Fitting a helical minibinder to a Demequina protein

A surface that mixes aromatic rings, small greasy side chains, acidic groups and exposed backbone asks two things of a binder. It has to cover the nonpolar parts snugly, and it has to offer partners to any polar groups it takes away from water. That was the problem posed by this site on the septum formation-related domain-containing protein from Demequina.

The target sequence: MKKWTLAALATTVLALSGCSLLGSGGTVEELQVTVGECVDEASVTEEGEQEIGVLPVVDCAEPHYAEVFHTVQLTDESFPADVVTQAEDACYGAFESYVGIDYAESIYYFTATYPTQGSWDNGDRQIACLLVGEVGEELTGSLKGAAE

The starting minibinder, 69 residues long: NEMSEEEREMRRIVLYARIILHKPYIRLKVKLEKRIEEGKGADEESIEIMIALYIIKKIMEPLLEYLQQ

This is the structural model for those sequences.
């Protein structure tokens, strides 16, 4: 099984407002994902740095870690103490319309990415809902409408 | 700046644990809600479900706290 770097995504830190102009992939706009995109695990650069909260987009026909099934742009005035609850509720609510079966009945799982205090201070407002397979399972192909 | 490989691995394990536990938690919550609507909320099965939900929640909360550090 490939090394799993989901923790880097779950702790999401990217693109300070100043840093979003400095990094090659570090702007908040470059952190945005789109429904239907497939993503792979983040990797460590040769300098030992890892872009936290950025997952490489890959072709859904290739093996991948996750598939984006929903996104939310948070509109709270300040960083919400309940951001994880908001993310989980939004992803749970969107699951059936994308996959075609209620989450409780599906064999697939989801996880969410969401802002940290640091990424929020730099303009990050995105919740991304990610379809994942069973633990240790890579996905191939899209799960849109899979109904299982 | 950079997490050690051991710390990254631990965070990955914790994330998986939350992902795995979330679905059975939701399934039991839905099952309990249905049983309450049917007037069965005080029977032995409903009590067992409430205990299981409490246990799962008590496992999941510290895992979330770890991931948010």
């Amino acid at each position: 099984m490939k090394k799993w770097t989901l923790a880097a995504l779950a702790t999401t830190v990217l693109a300070l407002s100043g840093c979003s102009l400095l990094g090659s992939g570090g702007t908040v706009e470059e952190l945005q994902v789109t429904v239907g995109e497939c993503v792979d695990e983040a990797s460590v650069t040769e300098e030992g740095e890892q872009e936290i909260g950025v997952l490489p987009v890959v072709d859904c026909a290739e093996p991948h870690y996750a598939e984006v099934f929903h996104t939310v742009q948070l509109t709270d005035e300040s960083f919400p103490a309940d951001v994880v609850t908001q993310a989980e509720d939004a992803c749970y609510g969107a699951f059936e319309s994308y996959v075609g079966i209620d989450y409780a009945e599906s064999i697939y799982y989801f996880t969410a990415t969401y802002p940290t205090q640091g990424s929020w201070d730099n303009g990050d407002r995105q919740i991304a809902c990610l379809l994942v397979g069973e633990v240790g399972e890579e996905l191939t192909g899209s799960l849109k409408g899979a109904a299982e | 700046n950079e997490m050690s490989e051991e710390e990254r691995e631990m965070r990955r394990i914790v994330l998986y644990a939350r992902i795995i536990l979330h679905k059975p938690y939701i399934r039991l919550k839905v099952k309990l809600e249905k049983r309450i609507e049917e007037g069965k909320g005080a029977d032995e099965e409903s009590i067992e479900i409430m205990i299981a939900l409490y246990i799962i929640k008590k496992i999941m909360e510290p895992l979330l706290e770890y991931l948010q550090q």

All the structures and binding effects here came from computation, and none was measured.

At the start, the binder's first helix made most of the contacts. Its Tyr16, Ile19, Ile20, His22 and Ile26 lay against a largely aromatic and nonpolar stretch, Lys23 and Arg27 hydrogen-bonded to target backbone, and Arg18 paired with the target's Glu88. From the second helix, Leu64 touched the target's Val84.

Round 1 made the replacements M3F and R18Q, and the variant ranked far lower than the start. The binder's Met3, in a loop, had no steady contact, whereas Arg18 had a salt bridge that neutral glutamine cannot make. The lost charge was a plausible cause, though no reliable pose emerged to check it.

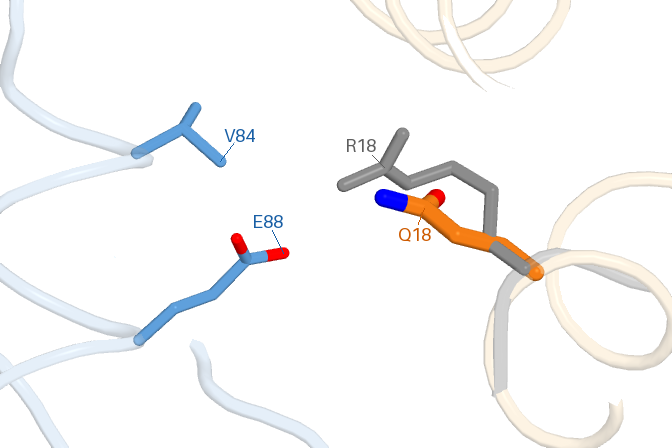
R18Q near target Val84 and Glu88, with the old side chain gray, the new one orange and target residues blue. The close-ups each come from a single predicted structure, whose polar contacts are dashed; only those that persist from model to model count as bonds in the text.

Round 2 tried E2D and R12P, which ranked lower. Neither original residue had a steady hold on the target, and the variant's placement was uncertain. Proline lacks the backbone hydrogen that a helix needs, so it may have distorted the first helix.

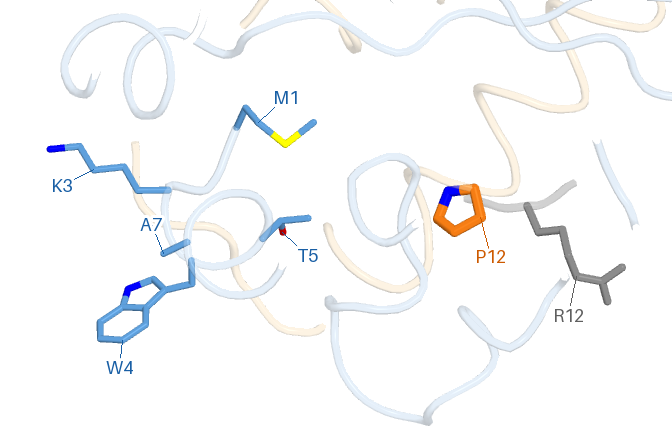
R12P with target Lys3, Trp4 and Thr5.

With R18A and L64F, round 3 came out far lower. Alanine could not replace the salt bridge to target Glu88, and phenylalanine put a broad ring where leucine had met target Val84. With no dependable pose, either could have been responsible.

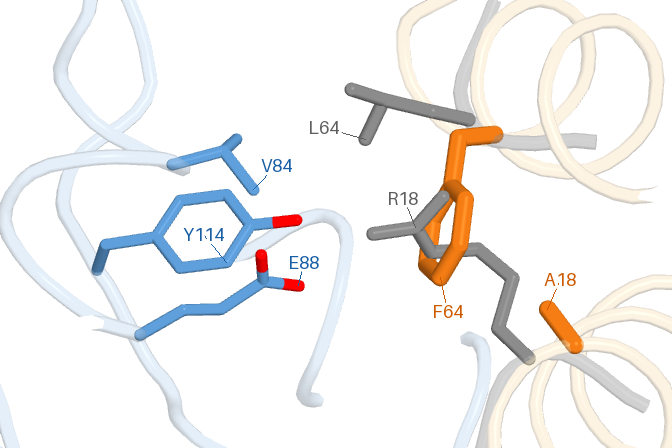
L64F and R18A with target Val84, Glu88 and Tyr114.

Round 4 combined E5T, K23L and I26V and ranked far lower. The binder's Lys23 had laid its carbon chain against target Tyr103 and Tyr109 while hydrogen-bonding to the backbone of Ser106 and Tyr108. Leucine offers only the greasy half of that arrangement, and valine at 26 had less reach toward target Tyr92 and Tyr103. Both were suspects, but the pose was unresolved.

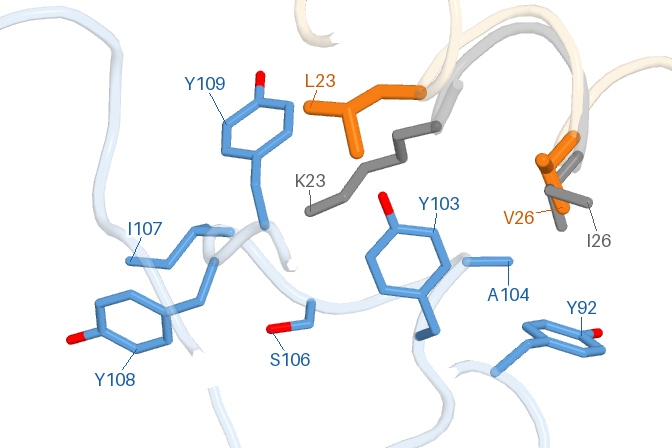
K23L and I26V among target Tyr92, Tyr103, Ser106 and Tyr109.

E2W, E5K and K23R ranked lower in round 5. In a different pose, the binder's Trp2 and Lys5 reached the target loop around Gly48 and Glu49, while Arg23 kept lysine's partners and added target Ile107. Those extra contacts did not explain the decline.

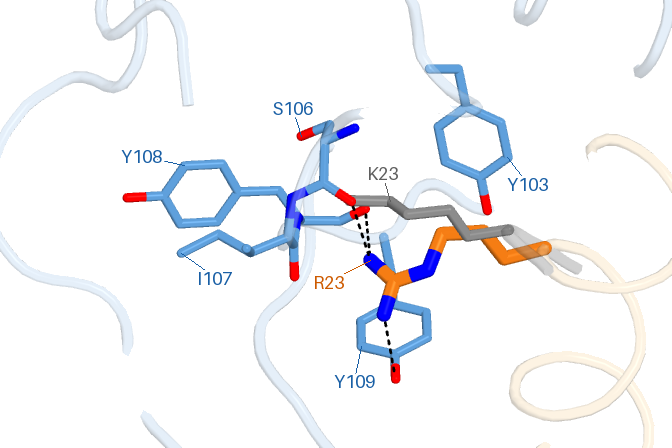
K23R beside target Tyr103 and Ser106 through Tyr109.

Round 6 brought I20L, H22Q and L67P, and a lower ranking. The pose shifted, but the binder's Leu20 still met target Val135, and Gln22 kept target Phe110 while hydrogen-bonding to Tyr103. Pro67 had no steady contact and may instead have frayed the end of the second helix.

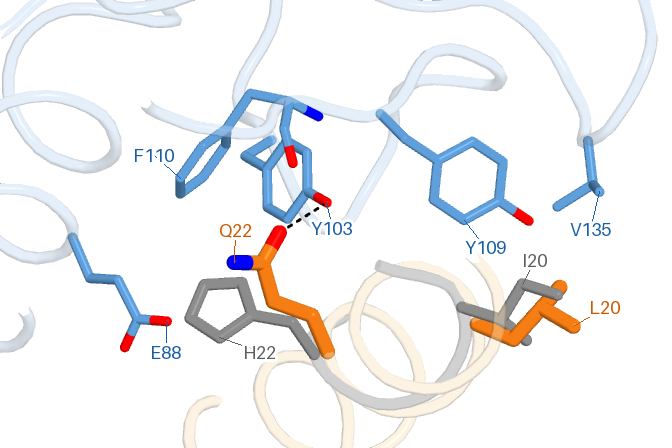
H22Q and I20L with target Tyr103, Phe110 and Val135.

The round 7 pair, L15R and I19S, ranked far lower. The binder's Leu15 had grazed target Thr111, and Ile19 had covered both that threonine and Tyr109. A charge and a small hydroxyl probably suited this patch poorly, although the variant could not be placed reliably.

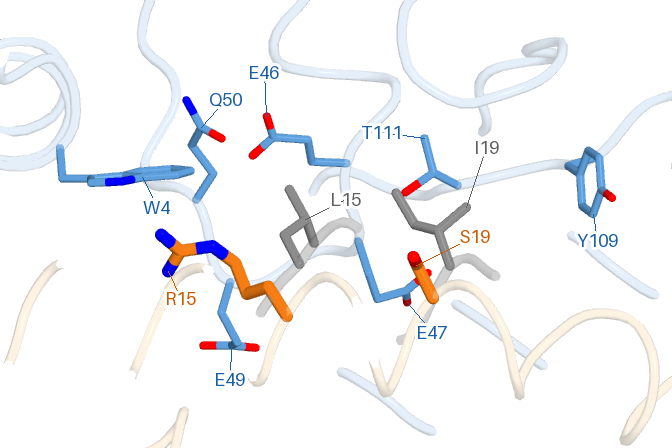
L15R and I19S with target Glu49, Tyr109 and Thr111.

In round 8, E2Y and L64W ranked lower. The binder's Glu2 had no steady partner, so tryptophan's bulk beside target Val84 was the easier explanation, but the pose was too uncertain to confirm it.

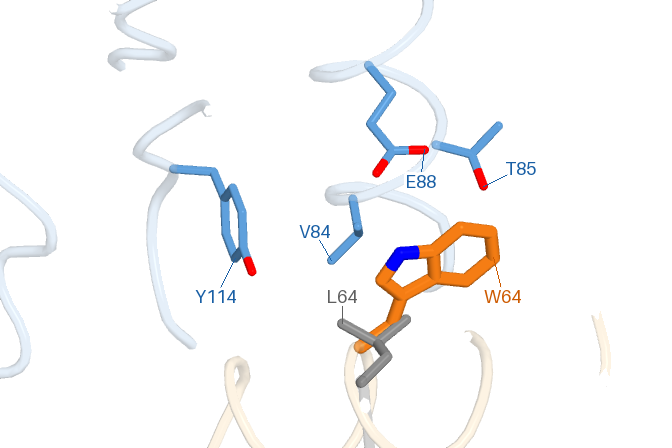
L64W near target Val84, Thr85 and Glu88.

Round 9 paired E5Q with L64M and landed far lower. Methionine is nonpolar but more flexible than leucine, and may have sat less snugly on target Val84. The binder's Glu5 had no steady contact to lose, and without a trustworthy pose the size of the drop went unexplained.

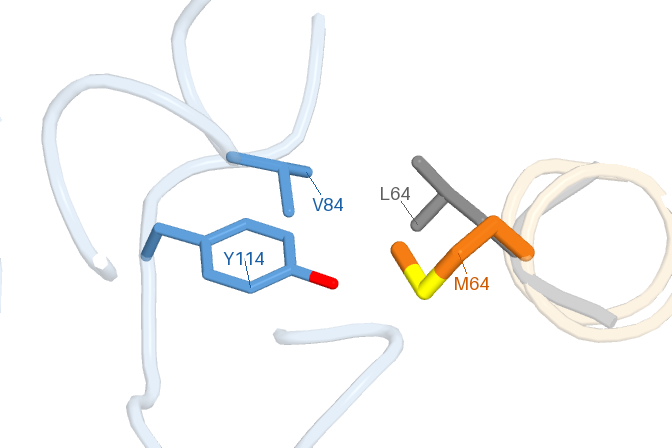
L64M with target Val84 and Tyr114.

Round 10 tried R18Y and V30K, which ranked higher. The binder's Val30 had only brushed target Tyr92, but the longer, positive lysine formed a salt bridge with Asp102 in a target loop. Tyr18 gave up the bridge to target Glu88 and rested on Thr111. As the pose shifted, the binder's Arg8 met target Glu41 and its Leu15 met Tyr65 and Thr111, while its Ile19 left Thr111 and its Leu64 left Val84. The new charge pair plausibly helped, though neither replacement was tested alone. Both were carried forward in the best design so far.

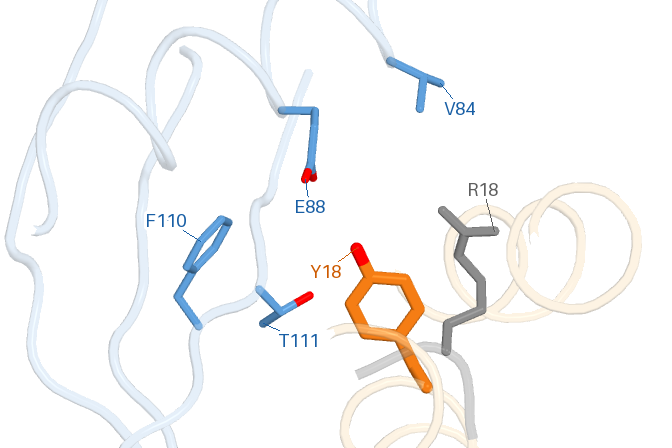
R18Y among target Glu88, Phe110 and Thr111.

Against that design, E2H, R27K and D43E ranked lower in round 11. Binder position 2 lost a contact with target Gly48, and Lys27 still touched target Ala104 but lacked arginine's hydrogen bond to its backbone. Either loss could have mattered. Binder position 43, in a loop, had no steady contact before or after.

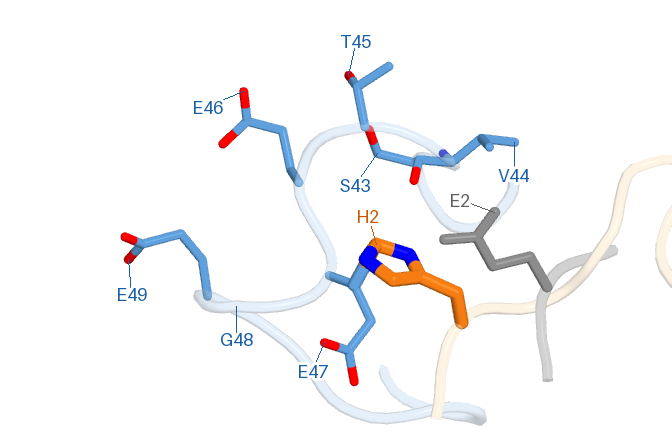
E2H beside the target stretch from Ser43 to Glu49.

Round 12 made K30N and Q68L and ranked far lower. Short, neutral asparagine could not form the salt bridge to target Asp102. The binder's Gln68, at the end of the second helix, had hydrogen-bonded to the backbone of target Ala112 and Tyr114, which a leucine side chain cannot do. No clear pose remained.

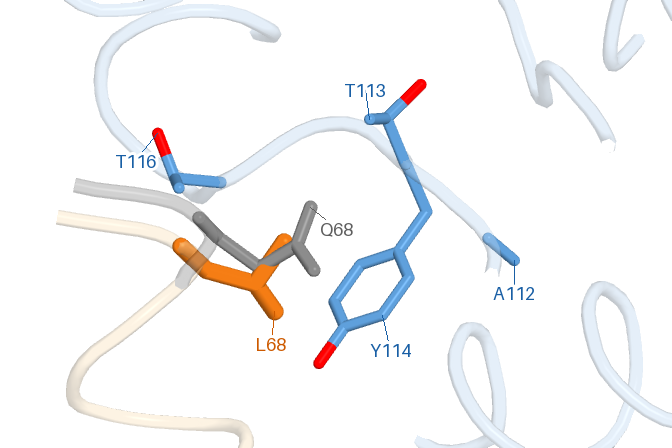
Q68L near target Ala112, Thr113 and Tyr114.

E2H and R27K, in round 13, came out far lower. The contacts with target Gly48 and Ala104 were again at stake, and this time the binder's placement was uncertain. Only the absence of D43E separated this variant from round 11, and the contacts did not explain the steeper fall.

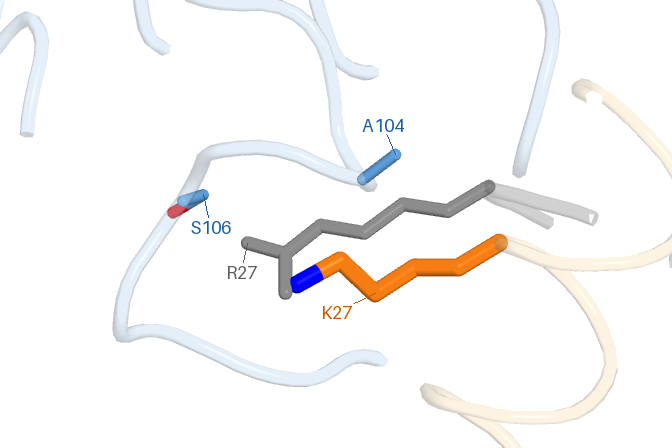
R27K with target Ala104 and Ser106.

Round 14 combined M3E, H22R and Q68L for a far lower ranking. In the best design so far, Met3 touched target Ile52, and His22 lay against target Phe110 while hydrogen-bonding to Glu88 and Tyr103. Arginine may have been too long for that niche, but the Gln68 side chain was gone too, and no reliable pose separated the effects.

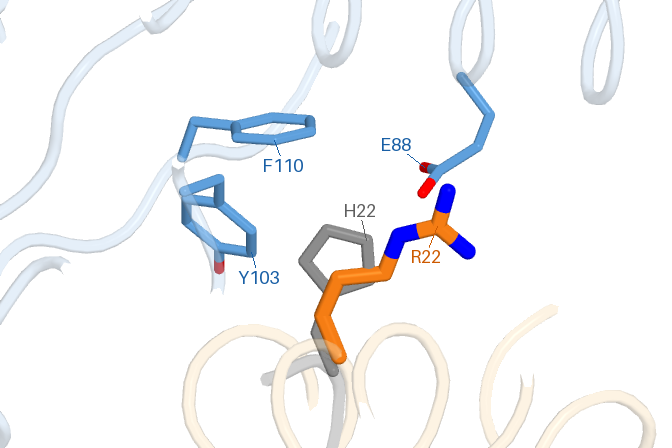
H22R among target Glu88, Tyr103 and Phe110.

The round 15 variant, with E2M, Y16Q and H22F, ranked lower. In a different pose, the binder's Phe22 added contact with target Tyr92 but lost histidine's hydrogen bonds. Gln16 kept target Val135 while losing Gly136, and Met2 let go of target Gly48. The added packing apparently did not repay those losses.

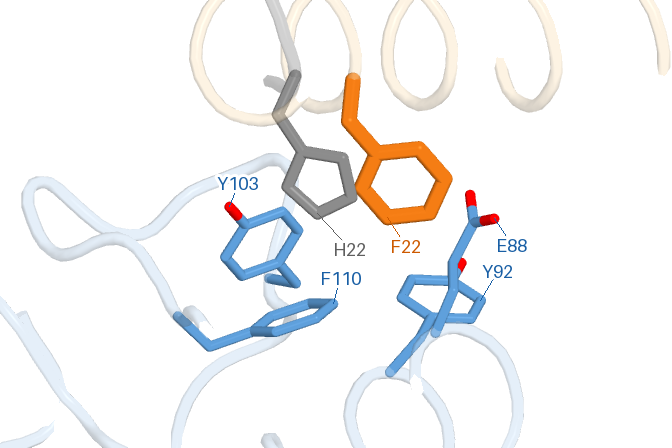
H22F with target Glu88, Tyr92, Tyr103 and Phe110.

H22N and Q68Y ranked far lower in round 16. The binder's smaller Asn22 only skimmed histidine's former partners, which may have left a gap. Its Tyr68 hydrogen-bonded to target Tyr114 but lacked glutamine's backbone bonds, and a shift in pose undid the Arg8 and Leu15 contacts gained in round 10.

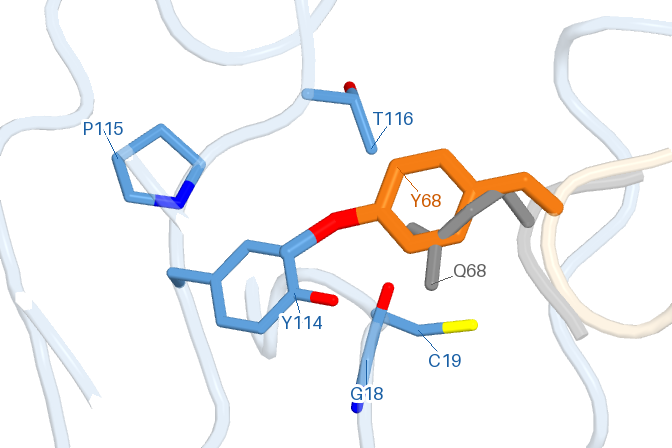
Q68Y near target Gly18, Tyr114 and Pro115.

Round 17 introduced E2Q, R27Q and E65V, and the result ranked far lower. The binder's Gln27 kept the backbone bond to target Ala104, while Gln2 left target Gly48 and Val65 lost a faint touch on target Tyr114. The binder's Arg8 and Leu15 again lost their earlier partners. Removing a positive charge near an acidic surface may have hurt, but the contacts gave no clear reason for so large a drop.

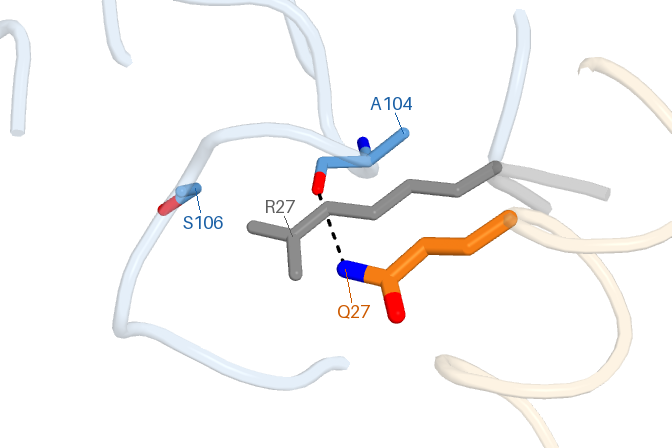
R27Q beside target Ala104 and Ser106.

With E2H, Y18R and M60R, round 18 ranked higher. The binder's Arg18 recovered its salt bridge to target Glu88, and Arg60, replacing a second-helix methionine with no steady contact, joined it on the same glutamate. The pose shifted, giving up the Arg8 and Leu15 contacts but bringing the binder's Tyr16 onto target Glu134, Ile19 back onto Thr111 and Leu64 back onto Val84. Since His2 had no steady contact, holding one carboxylate from both helices seemed the likeliest benefit, though it was not isolated. All three replacements were carried forward.

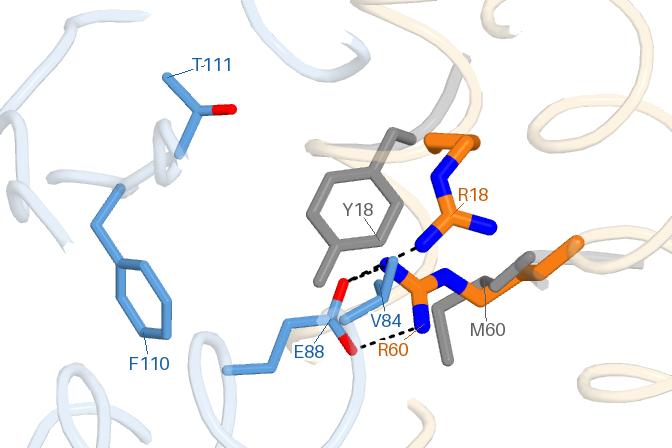
Y18R and M60R with target Val84, Glu88 and Thr111.

Round 19 tried Y16Q, R18Y and H22N, which ranked lower than the new best design so far. In a shifted pose, the binder's Gln16 kept target Val135 but lost Glu134, and Tyr18 offered target Glu88 a hydrogen bond in place of a salt bridge. New hydrogen bonds from the binder's Asn22 and Lys23 to target Tyr103 apparently did not compensate.

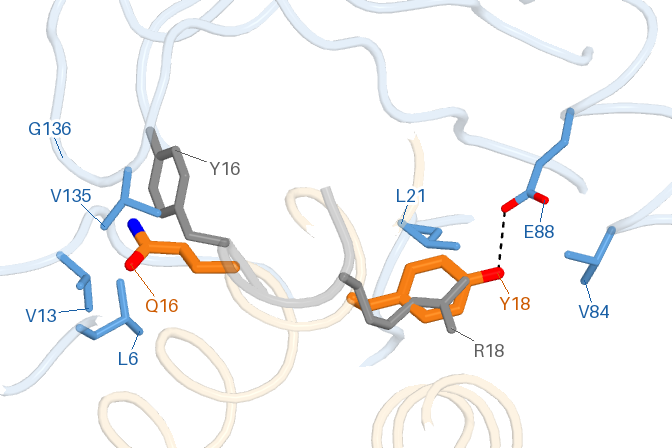
Y16Q and R18Y with target Glu88, Val135 and Gly136.

The best design overall came from round 18. It ranked far higher than the start, had a confidently predicted interface, and differed by just E2H, V30K and M60R, since position 18 had returned to arginine.

The final sequence: NHMSEEEREMRRIVLYARIILHKPYIRLKKKLEKRIEEGKGADEESIEIMIALYIIKKIREPLLEYLQQ

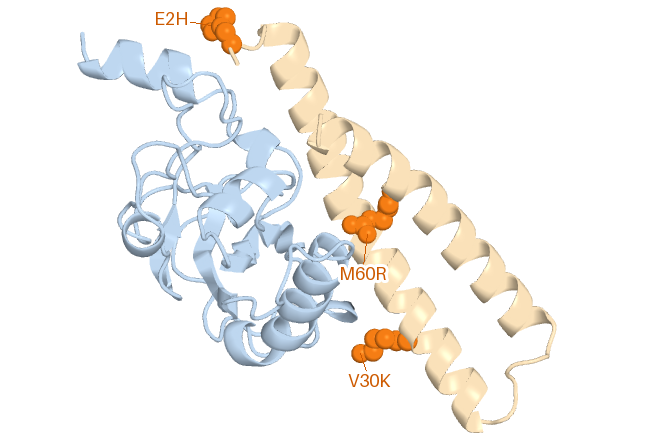
The final complex, with the target pale blue, the binder pale orange and side chains that differ from the start as orange spheres.

The predictions favored a binder with a mostly nonpolar face bordered by long, positive side chains. On that face, Ile19 covered target Tyr109, Thr111 and Val132, Ile26 met target Tyr92 and Tyr103, and Leu64 met target Val84. The rings of Tyr16 and His22 lay on target Val135 and Phe110, respectively. Around them, Arg18 and Arg60 paired with target Glu88, Lys30 paired with target Asp102, and Lys23 and Arg27 hydrogen-bonded to the backbone of the target's Ala104 to Tyr108 stretch.

Because replacements always came in groups, the cautions were less certain. The predictions disfavored variants that put proline in a helix, made position 19 small and polar, or exchanged Tyr16, His22, Lys23, Arg27 or Leu64, even for a close relative. At position 18, tyrosine appeared in one improved design, while glutamine and alanine appeared only in much poorer ones. Extra contact alone was no guide to predicted binding: both improvements added a positive side chain within reach of a target carboxylate.